Target, a heavy-metal-associated domain-containing protein from Pseudomonadota: MQTVTLKVDGMKCGGCAANVEKQLNAENGIGHVSASHTEKSVIVSYDPEVTSLANIIETIEDAGFDVLLIGDYDQLAS

Starting antibody Fv, numbered sequentially along its heavy (HC) and light (LC) chains: VH: QVQLQESGPGLVKPSETLSLTCTVSGFSVSSYNMHWVRQAPGKGLEWLGVIFYTGEAMYNTPFTSRLTISVDTSKNQFSLKLSSVTAADTAVYYCARLNDQAFAHWGQGTLVTVSS VL: EIVLTQSPDFQSVTPKEKVTITCRASQSVNTYLHWYQQKPDQSPKLLIKHATTLESGIPSRFSGSGSGTDFTLTINSLEAEDAATYYCQQSKRGRLTFGQGTKLEIK

The two are predicted to dock like this:
């Protein structure tokens, strides 16, 4: 399992965060999902042999929310 | 100091594969998302794709069938391969890195010409 | 896909004049819009990030404004060295896009 933290904008309440979790949990290869509208974050674990980060980003965007690409991942990667 | 440098052949024949490498210094390629952007002569900037710090890539929609971006962490490099090229793929190719969502760091760019 | 449309495509300008370039997004990008300058045979150079924040080392005659769908880059008292092509770029969605560019030439 690979774990990533994504910066996600547009989740305005806990219901939006729950919708993101529901959409991701419906995908194959998804393990743990934790969305927080207050932290503007989605933490997701996934099997890279079954799904991909690109598919996870597309799922969040298709649900109506924005995945922000940030350049400074030193703290997130380690 | 952050530096990016593109390298690769300047001339590629139609139907062949365009292959470029970006060598970075001042940071680890494994700690950042790295991008490719191109610019056809006299035209605007076109985002091609990103390789995430996880080693996975995401491509701009028109390129999903032809583009591969990969990383070699031991050399601190990442690469672009674009298959089945035509004259429309003639462009200056840039590698670039975001800082706070904006491209603060660019390579010098390398011109690739697709011609018989 | 978020489409960015710049206006004008081209403008011939006189030094010391105020220049305004616009960028319109096909959907709201909030403030996740950035401006670049590109001179011939050079890499793009970041001018303004997050719609309004001037990048370090960029002259104060450059400013940015807007949010949502309508954004403006302003050059107060144009200098000859500002002849270049200018691009906007959005970062609201993971597939990043640029505007088509605005070329400024000096009369």
């Amino acid at each position: 399992m690979q774990t990533v933290t994504l910066k996600v904008d547009g989740m305005k309440c806990g219901g939006c965060a729950a919708n993101v979790e529901k959409q991701l949990n419906a995908e194959n290869g998804i393990g743990h999902v934790s969305a927080s509208h207050t932290e503007k974050s989605v933490i997701v674990s996934y099997d890279p042999e079954v799904t991909s980060l690109a598919n996870i980003i597309e799922t969040i965007e298709d649900a109506g929310f924005d995945v922000l690409l940030i350049g400074d991942y030193d703290q997130l990667a380690s | 100091q952050v530096q990016l440098q593109e390298s690769g052949p300047g001339l590629v024949k139609p139907s062949e594969t365009l292959s470029l490498t970006c060598t970075v210094s001042g940071f680890s390629v494994s700690s950042y998302n790295m991008h490719w952007v191109r610019q056809a002569p006299g035209k605007g900037l076109e985002w091609l794709g990103v390789i995430f710090y996880t080693g996975e890539a995401m491509y701009n929609t028109p390129f999903t069938s032809r583009l591969t971006i990969s990383v070699d962490t031991s050399k601190n490099q990442f690469s672009l391969k674009l298959s089945s090229v035509t004259a429309a793929d003639t462009a200056v190719y840039y590698c670039a890195r975001l800082n706070d969502q904006a491209f603060a760091h660019w390579g010098q760019g390398t011109l690739v010409t697709v011609s018989s | 896909e978020i489409v960015l449309t710049q206006s004008p495509d081209f403008q011939s300008v006189t030094p010391k004049e105020k220049v305004t370039i616009t960028c319109r997004a096909s959907q709201s990008v909030n403030t996740y819009l950035h401006w670049y300058q590109q001179k011939p045979d050079q890499s793009p150079k970041l001018l303004i990030k997050h719609a309004t924040t001037l990048e370090s080392g960029i002259p104060s005659r450059f400013s940015g404004s807007g949010s949502g769908t309508d954004f403006t880059l302003t050059i107060n008292s144009l200098e000859a060295e500002d002849a270049a092509t200018y691009y906007c770029q959005q970062s609201k969605r993971g597939r990043l896009t640029f505007g088509q560019g605005t070329k400024l030439e000096i009369k």

All structures and binding changes here are computed predictions, unconfirmed by measurement.

## Round 1: HC S31K

Problem: HC S31, in CDR-H1, grazes target Y73. What does a long, positive lysine do here?

Solution: The modelled interaction is essentially unchanged, and the parent stays. Lysine only brushes target G71 through D74, apparently gaining no firm hold.

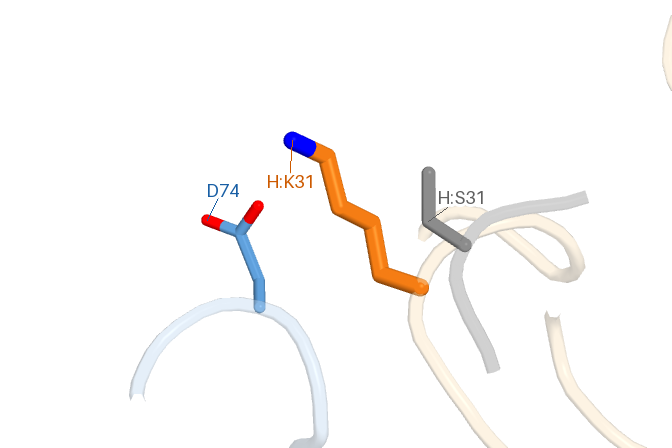
HC S31K near target D74, with the old side chain gray, the new one orange and the target blue. These views use one predicted model apiece and draw its polar contacts as dashes; a bond that most other predictions lack is treated as absent in the text.

## Round 2: LC R93Y

Problem: LC R93, in CDR-L3, rests against target E61 and forms a salt bridge with D66. Can tyrosine substitute?

Solution: The calculation strongly disfavors it. No reliable pose emerges, plausibly because this acidic patch needs a positive partner.

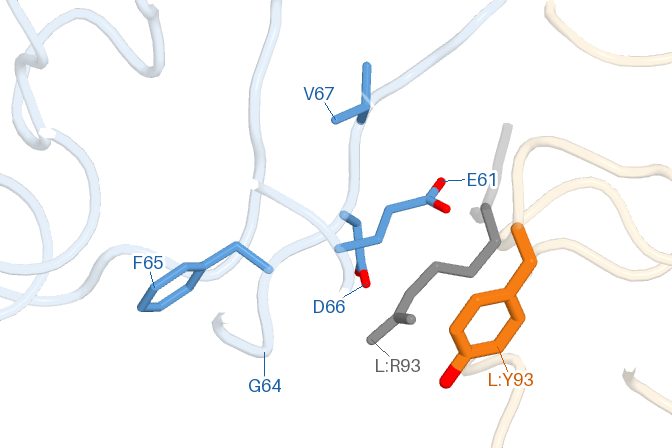
LC R93Y beside target E61 and D66.

## Round 3: LC Y32V

Problem: LC Y32, in CDR-L1, hydrogen-bonds to target D9 and lies against L68. How does valine compare?

Solution: The modelled interaction gets weaker. Although HC Y53 picks up target I70, valine makes no lasting contact, probably because it is too short.

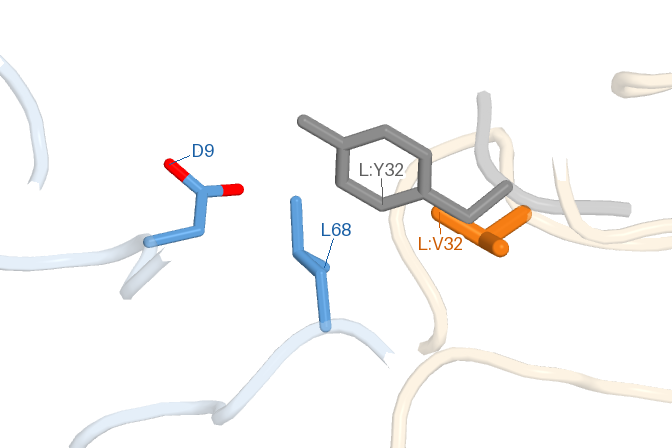
LC Y32V with target D9 and L68.

## Round 4: HC Y53I + HC E56L + LC Y32W

Problem: In CDR-H2, HC Y53 touches target Y73 and A77, while HC E56 hydrogen-bonds to target Y46 and the L53 backbone. LC Y32 meets target D9 and L68. What if all three become more hydrophobic?

Solution: Predicted binding is much weaker, and the pose is uncertain. Lost hydrogen bonds may contribute, but no single replacement can be blamed.

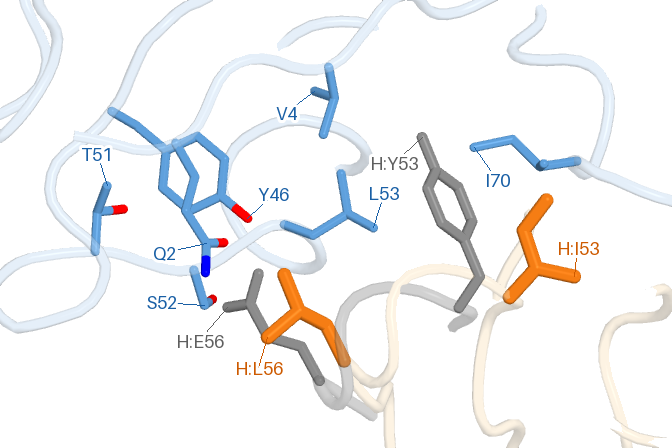
HC Y53I + HC E56L near target Y46, L53 and I70.

## Round 5: HC Q101W

Problem: HC Q101, in CDR-H3, leans on target L68. What follows from a large aromatic ring here?

Solution: The modelled interaction gets much stronger, and this becomes the parent. Tryptophan covers target L68, I70 and G71, and its backbone hydrogen-bonds to that of G71.

The pose shifts: HC Y53 meets target L69, HC T54 meets target L53, and HC N33 moves its hydrogen bond from the target's I70 backbone to that of L69. HC Y32 releases target G71 and D72. The broad ring probably helps settle this arrangement.

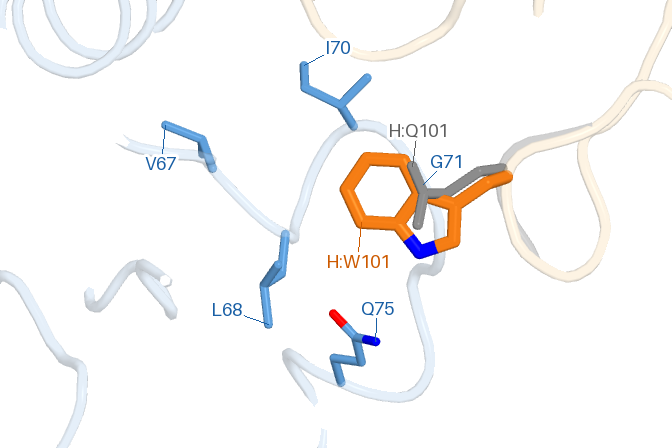
HC Q101W near target L68, I70 and G71, with the earlier binder overlaid on the variant's pose.

## Round 6: HC S31K

Problem: HC S31 still grazes target Y73. How does lysine fare in this parent?

Solution: It is heavily disfavored by the calculation. Lysine skims target Y73 and D74, and HC T54 loses target L53. These small changes hardly explain the drop, but they show that a replacement's effect can depend on its parent.

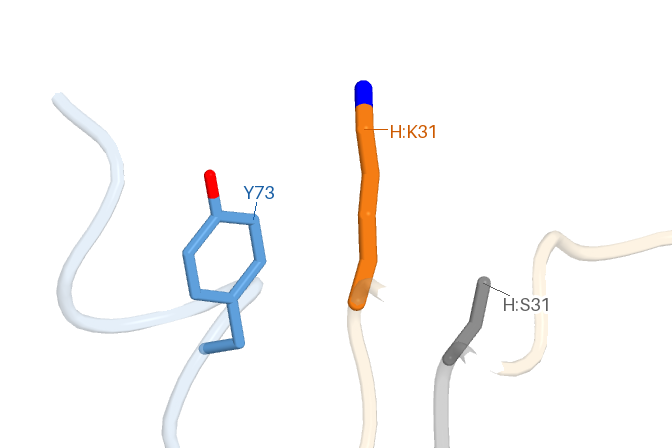
HC S31K beside target Y73.

## Round 7: HC T54W + HC L98Y + LC K92H

Problem: HC T54 touches target L53, HC L98 touches target G71, and LC K92 forms a salt bridge with target D66. What happens with rings at all three?

Solution: Computed binding falls sharply, with no dependable pose. Crowding or loss of the salt bridge could be responsible, and this round cannot separate them.

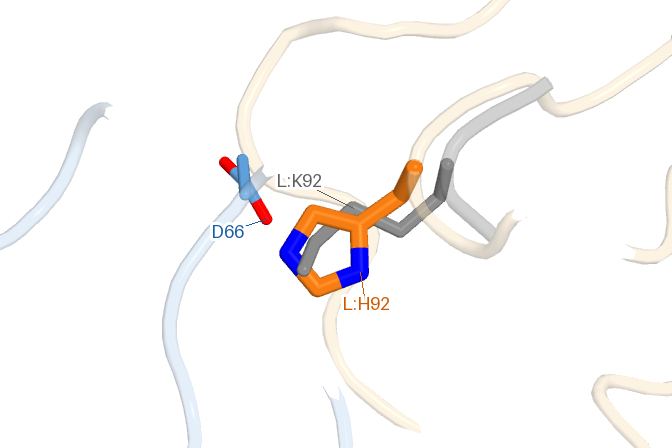
LC K92H beside target D66.

## Round 8: HC N33Y

Problem: HC N33, in CDR-H1, hydrogen-bonds to the backbone of target L69. Does tyrosine suit this site?

Solution: The modelled interaction gets far weaker, and the binder cannot be placed reliably. A compact amide likely fits against the target backbone where a ring cannot.

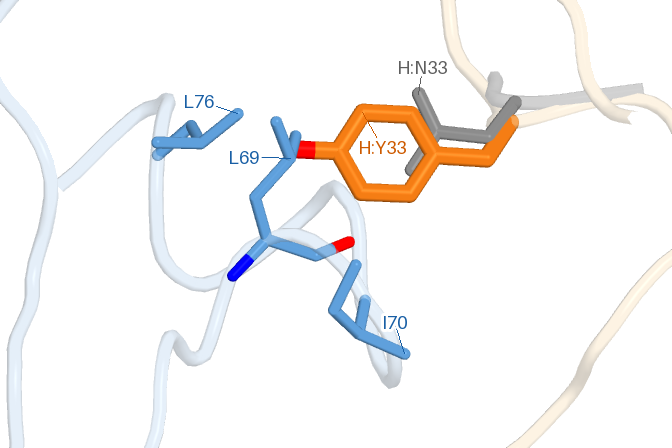
HC N33Y overlaid on the parent's pose, near target L69, I70 and L76.

## Round 9: HC F52I

Problem: HC F52, in CDR-H2, sits against target L53, I57, L69 and I70. How does another hydrophobic residue do?

Solution: Isoleucine is strongly disfavored by the calculation, leaving the pose unresolved. Its smaller, branched shape probably cannot span this nonpolar patch.

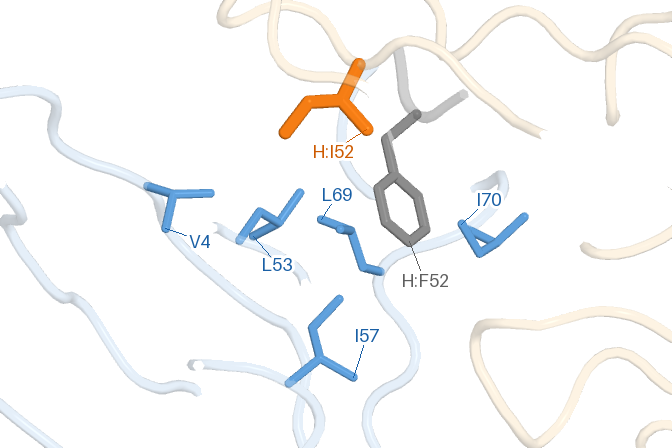
HC F52I among target L53, I57, L69 and I70.

## Round 10: LC N30Y

Problem: LC N30, in CDR-L1, now only brushes target D66. What does a larger side chain bring?

Solution: Predicted binding weakens greatly, and no trustworthy pose results. The faint original contact does not explain why.

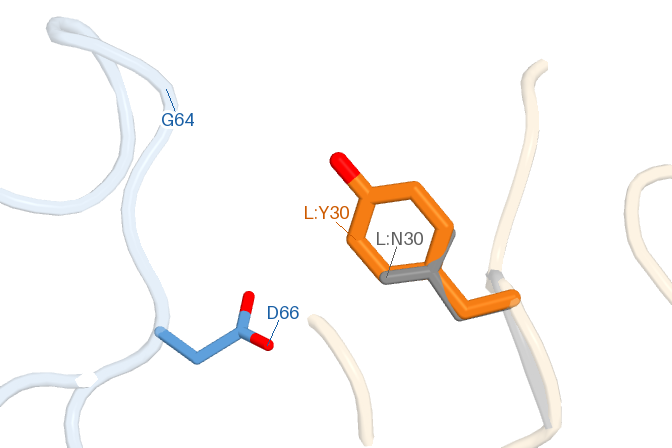
LC N30Y overlaid on the parent's pose, near target G64 and D66.

## Round 11: HC Y32H

Problem: HC Y32, in CDR-H1, lightly touches target Y73 and D74. Does a smaller, polar ring matter?

Solution: The calculation is indifferent, so the parent stays. Histidine settles against target D72, seemingly with little net benefit.

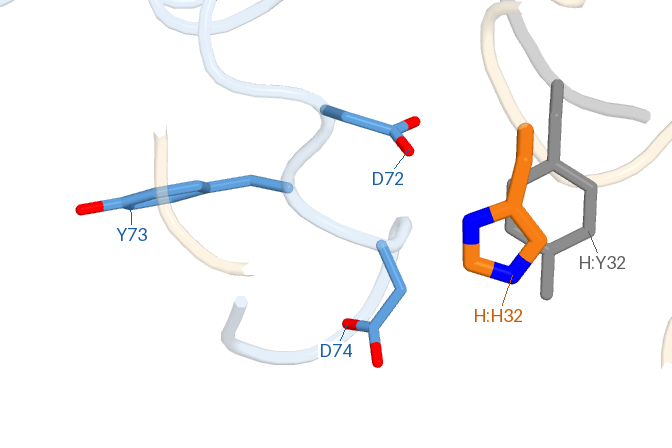
HC Y32H with target D72, Y73 and D74.

## Round 12: HC N99S + LC G94K

Problem: HC N99, in CDR-H3, has no stable contact, while the backbone of LC G94, in CDR-L3, hydrogen-bonds to target E61. What do serine and lysine change?

Solution: The pair is favored by the calculation and carried forward. Serine hydrogen-bonds to target D74. Lysine keeps the E61 bond, lies along target I57, V67 and L69, bonds to the V67 backbone and forms a salt bridge with D72.

HC Y32 gains target G71 and D74, while HC M58 loses target I57. Lysine's nonpolar stem and charged tip seem well matched to this surface, though neither replacement is tested alone.

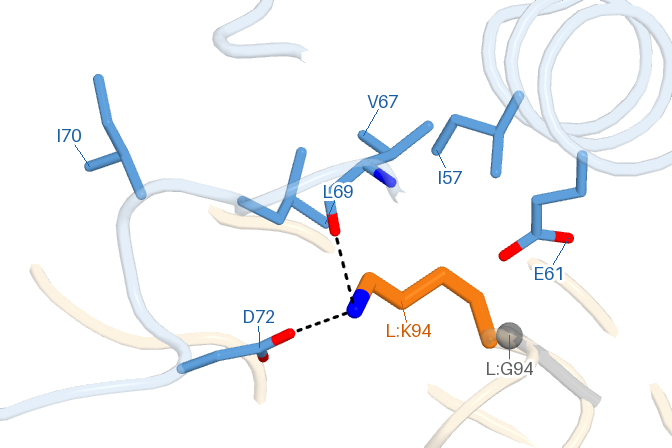
LC G94K among target I57, E61, V67, L69 and D72.

## Round 13: HC W101E + HC F103L

Problem: In CDR-H3, HC W101 now rests on target D72 and Y73, bonding backbone to backbone with D72. HC F103 has no persistent contact. How do glutamate and leucine compare?

Solution: Modelled binding holds about level, and the parent is retained. Glutamate keeps the backbone bond and hydrogen-bonds to target Y73, perhaps offsetting repulsion from nearby D72. Leucine stays unengaged. In this parent, the tryptophan ring appears dispensable.

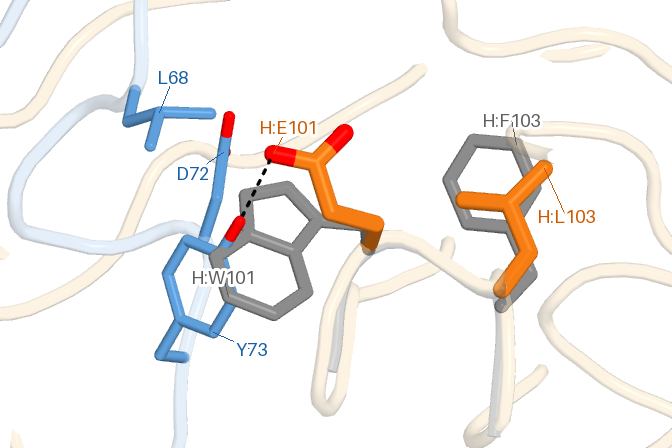
HC W101E + HC F103L with target L68, D72 and Y73.

## Round 14: HC S31K + HC W101E + LC Y32K

Problem: HC S31 grazes target G71, HC W101 engages target D72 and Y73, and LC Y32 skims target D66 and L68. What if all three become charged?

Solution: The modelled interaction gets stronger, giving a new parent. HC K31 hydrogen-bonds to target S78 and, through its backbone, to Q75. HC E101 bonds to target Y73 and the D72 backbone, and LC K32 rests on target D66. HC Y32 trades its hydrogen bond with target D74 for one with the Q75 backbone. The added polar contacts probably help, but the credit belongs to the set.

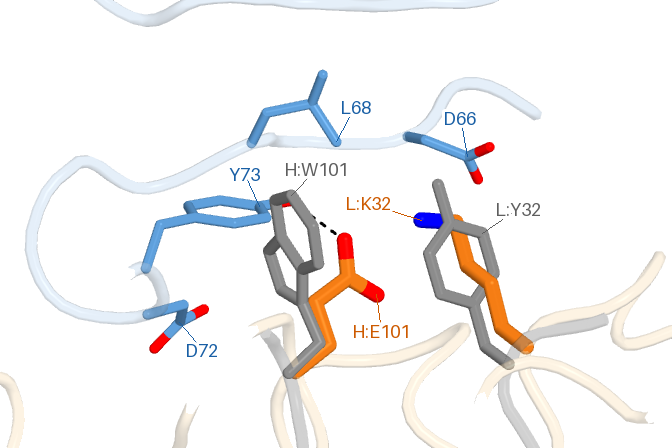
HC W101E + LC Y32K with target D66, L68, D72 and Y73.

## Round 15: HC E101K + LC K32Y

Problem: HC E101 bonds to target D72 and Y73, and LC K32 touches target D66. What comes of reversing the first charge and restoring tyrosine?

Solution: The calculation disfavors the pair. HC K101 keeps the backbone bond but loses the hydrogen bond to target Y73, while LC Y32 only grazes target D66 and L68. Either loss could matter.

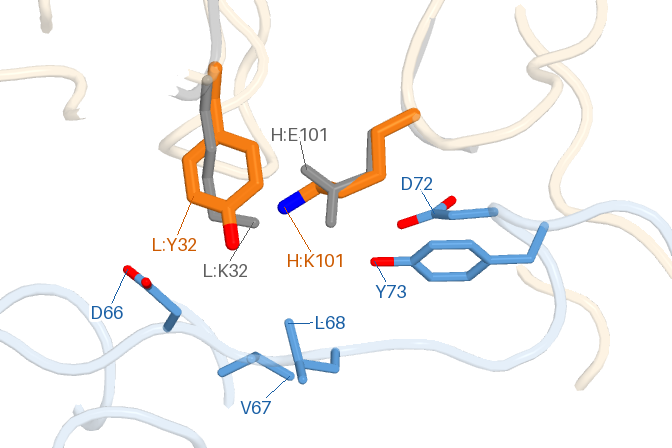
HC E101K + LC K32Y with target D66, L68, D72 and Y73.

## Round 16: LC R95S

Problem: LC R95, in CDR-L3, forms a salt bridge with target E58. How does a small, neutral serine fare?

Solution: The modelled interaction gets much weaker. Serine finds no lasting partner, the pose shifts, and HC K31 and HC Y32 exchange target Q75 for Y73. The salt bridge likely helps orient the whole binder.

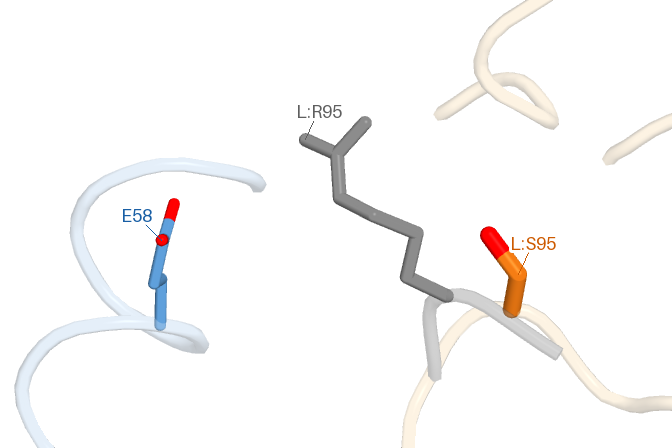
LC R95S beside target E58.

## What the predictions favor

The best design carries HC S31K + HC N99S + HC Q101E + LC Y32K + LC G94K, and the calculation strongly favors it over the start.

Its sequence: VH: QVQLQESGPGLVKPSETLSLTCTVSGFSVSKYNMHWVRQAPGKGLEWLGVIFYTGEAMYNTPFTSRLTISVDTSKNQFSLKLSSVTAADTAVYYCARLSDEAFAHWGQGTLVTVSS VL: EIVLTQSPDFQSVTPKEKVTITCRASQSVNTKLHWYQQKPDQSPKLLIKHATTLESGIPSRFSGSGSGTDFTLTINSLEAEDAATYYCQQSKRKRLTFGQGTKLEIK

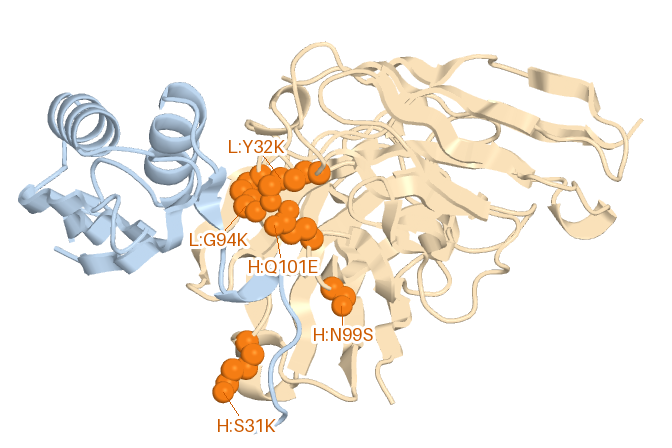
The final complex, with the target pale blue, the binder pale orange and side chains that differ from the start as orange spheres.

The predictions favor positive side chains facing the target's acidic residues: LC K92 at D66, LC R93 at E61 and D62, LC K94 at D72, LC R95 at E58, and HC R97 at D74. They also favor an aromatic HC F52 on target L53, I57 and L69, flanked by HC E56 bonding to target Y46.

Along target G71 to S78, the preferred contacts are largely hydrogen bonds, from compact HC N33 and HC S99, from HC K31 and HC Y32, and from the CDR-H3 backbone. HC position 101 accepts tryptophan or glutamate.

The calculations argue against removing the CDR-L3 arginines, shrinking HC F52, putting valine at LC position 32, or placing tyrosine at HC N33 or LC N30. Extra positive charge is not automatically favored, and needs judging in the parent that will carry it.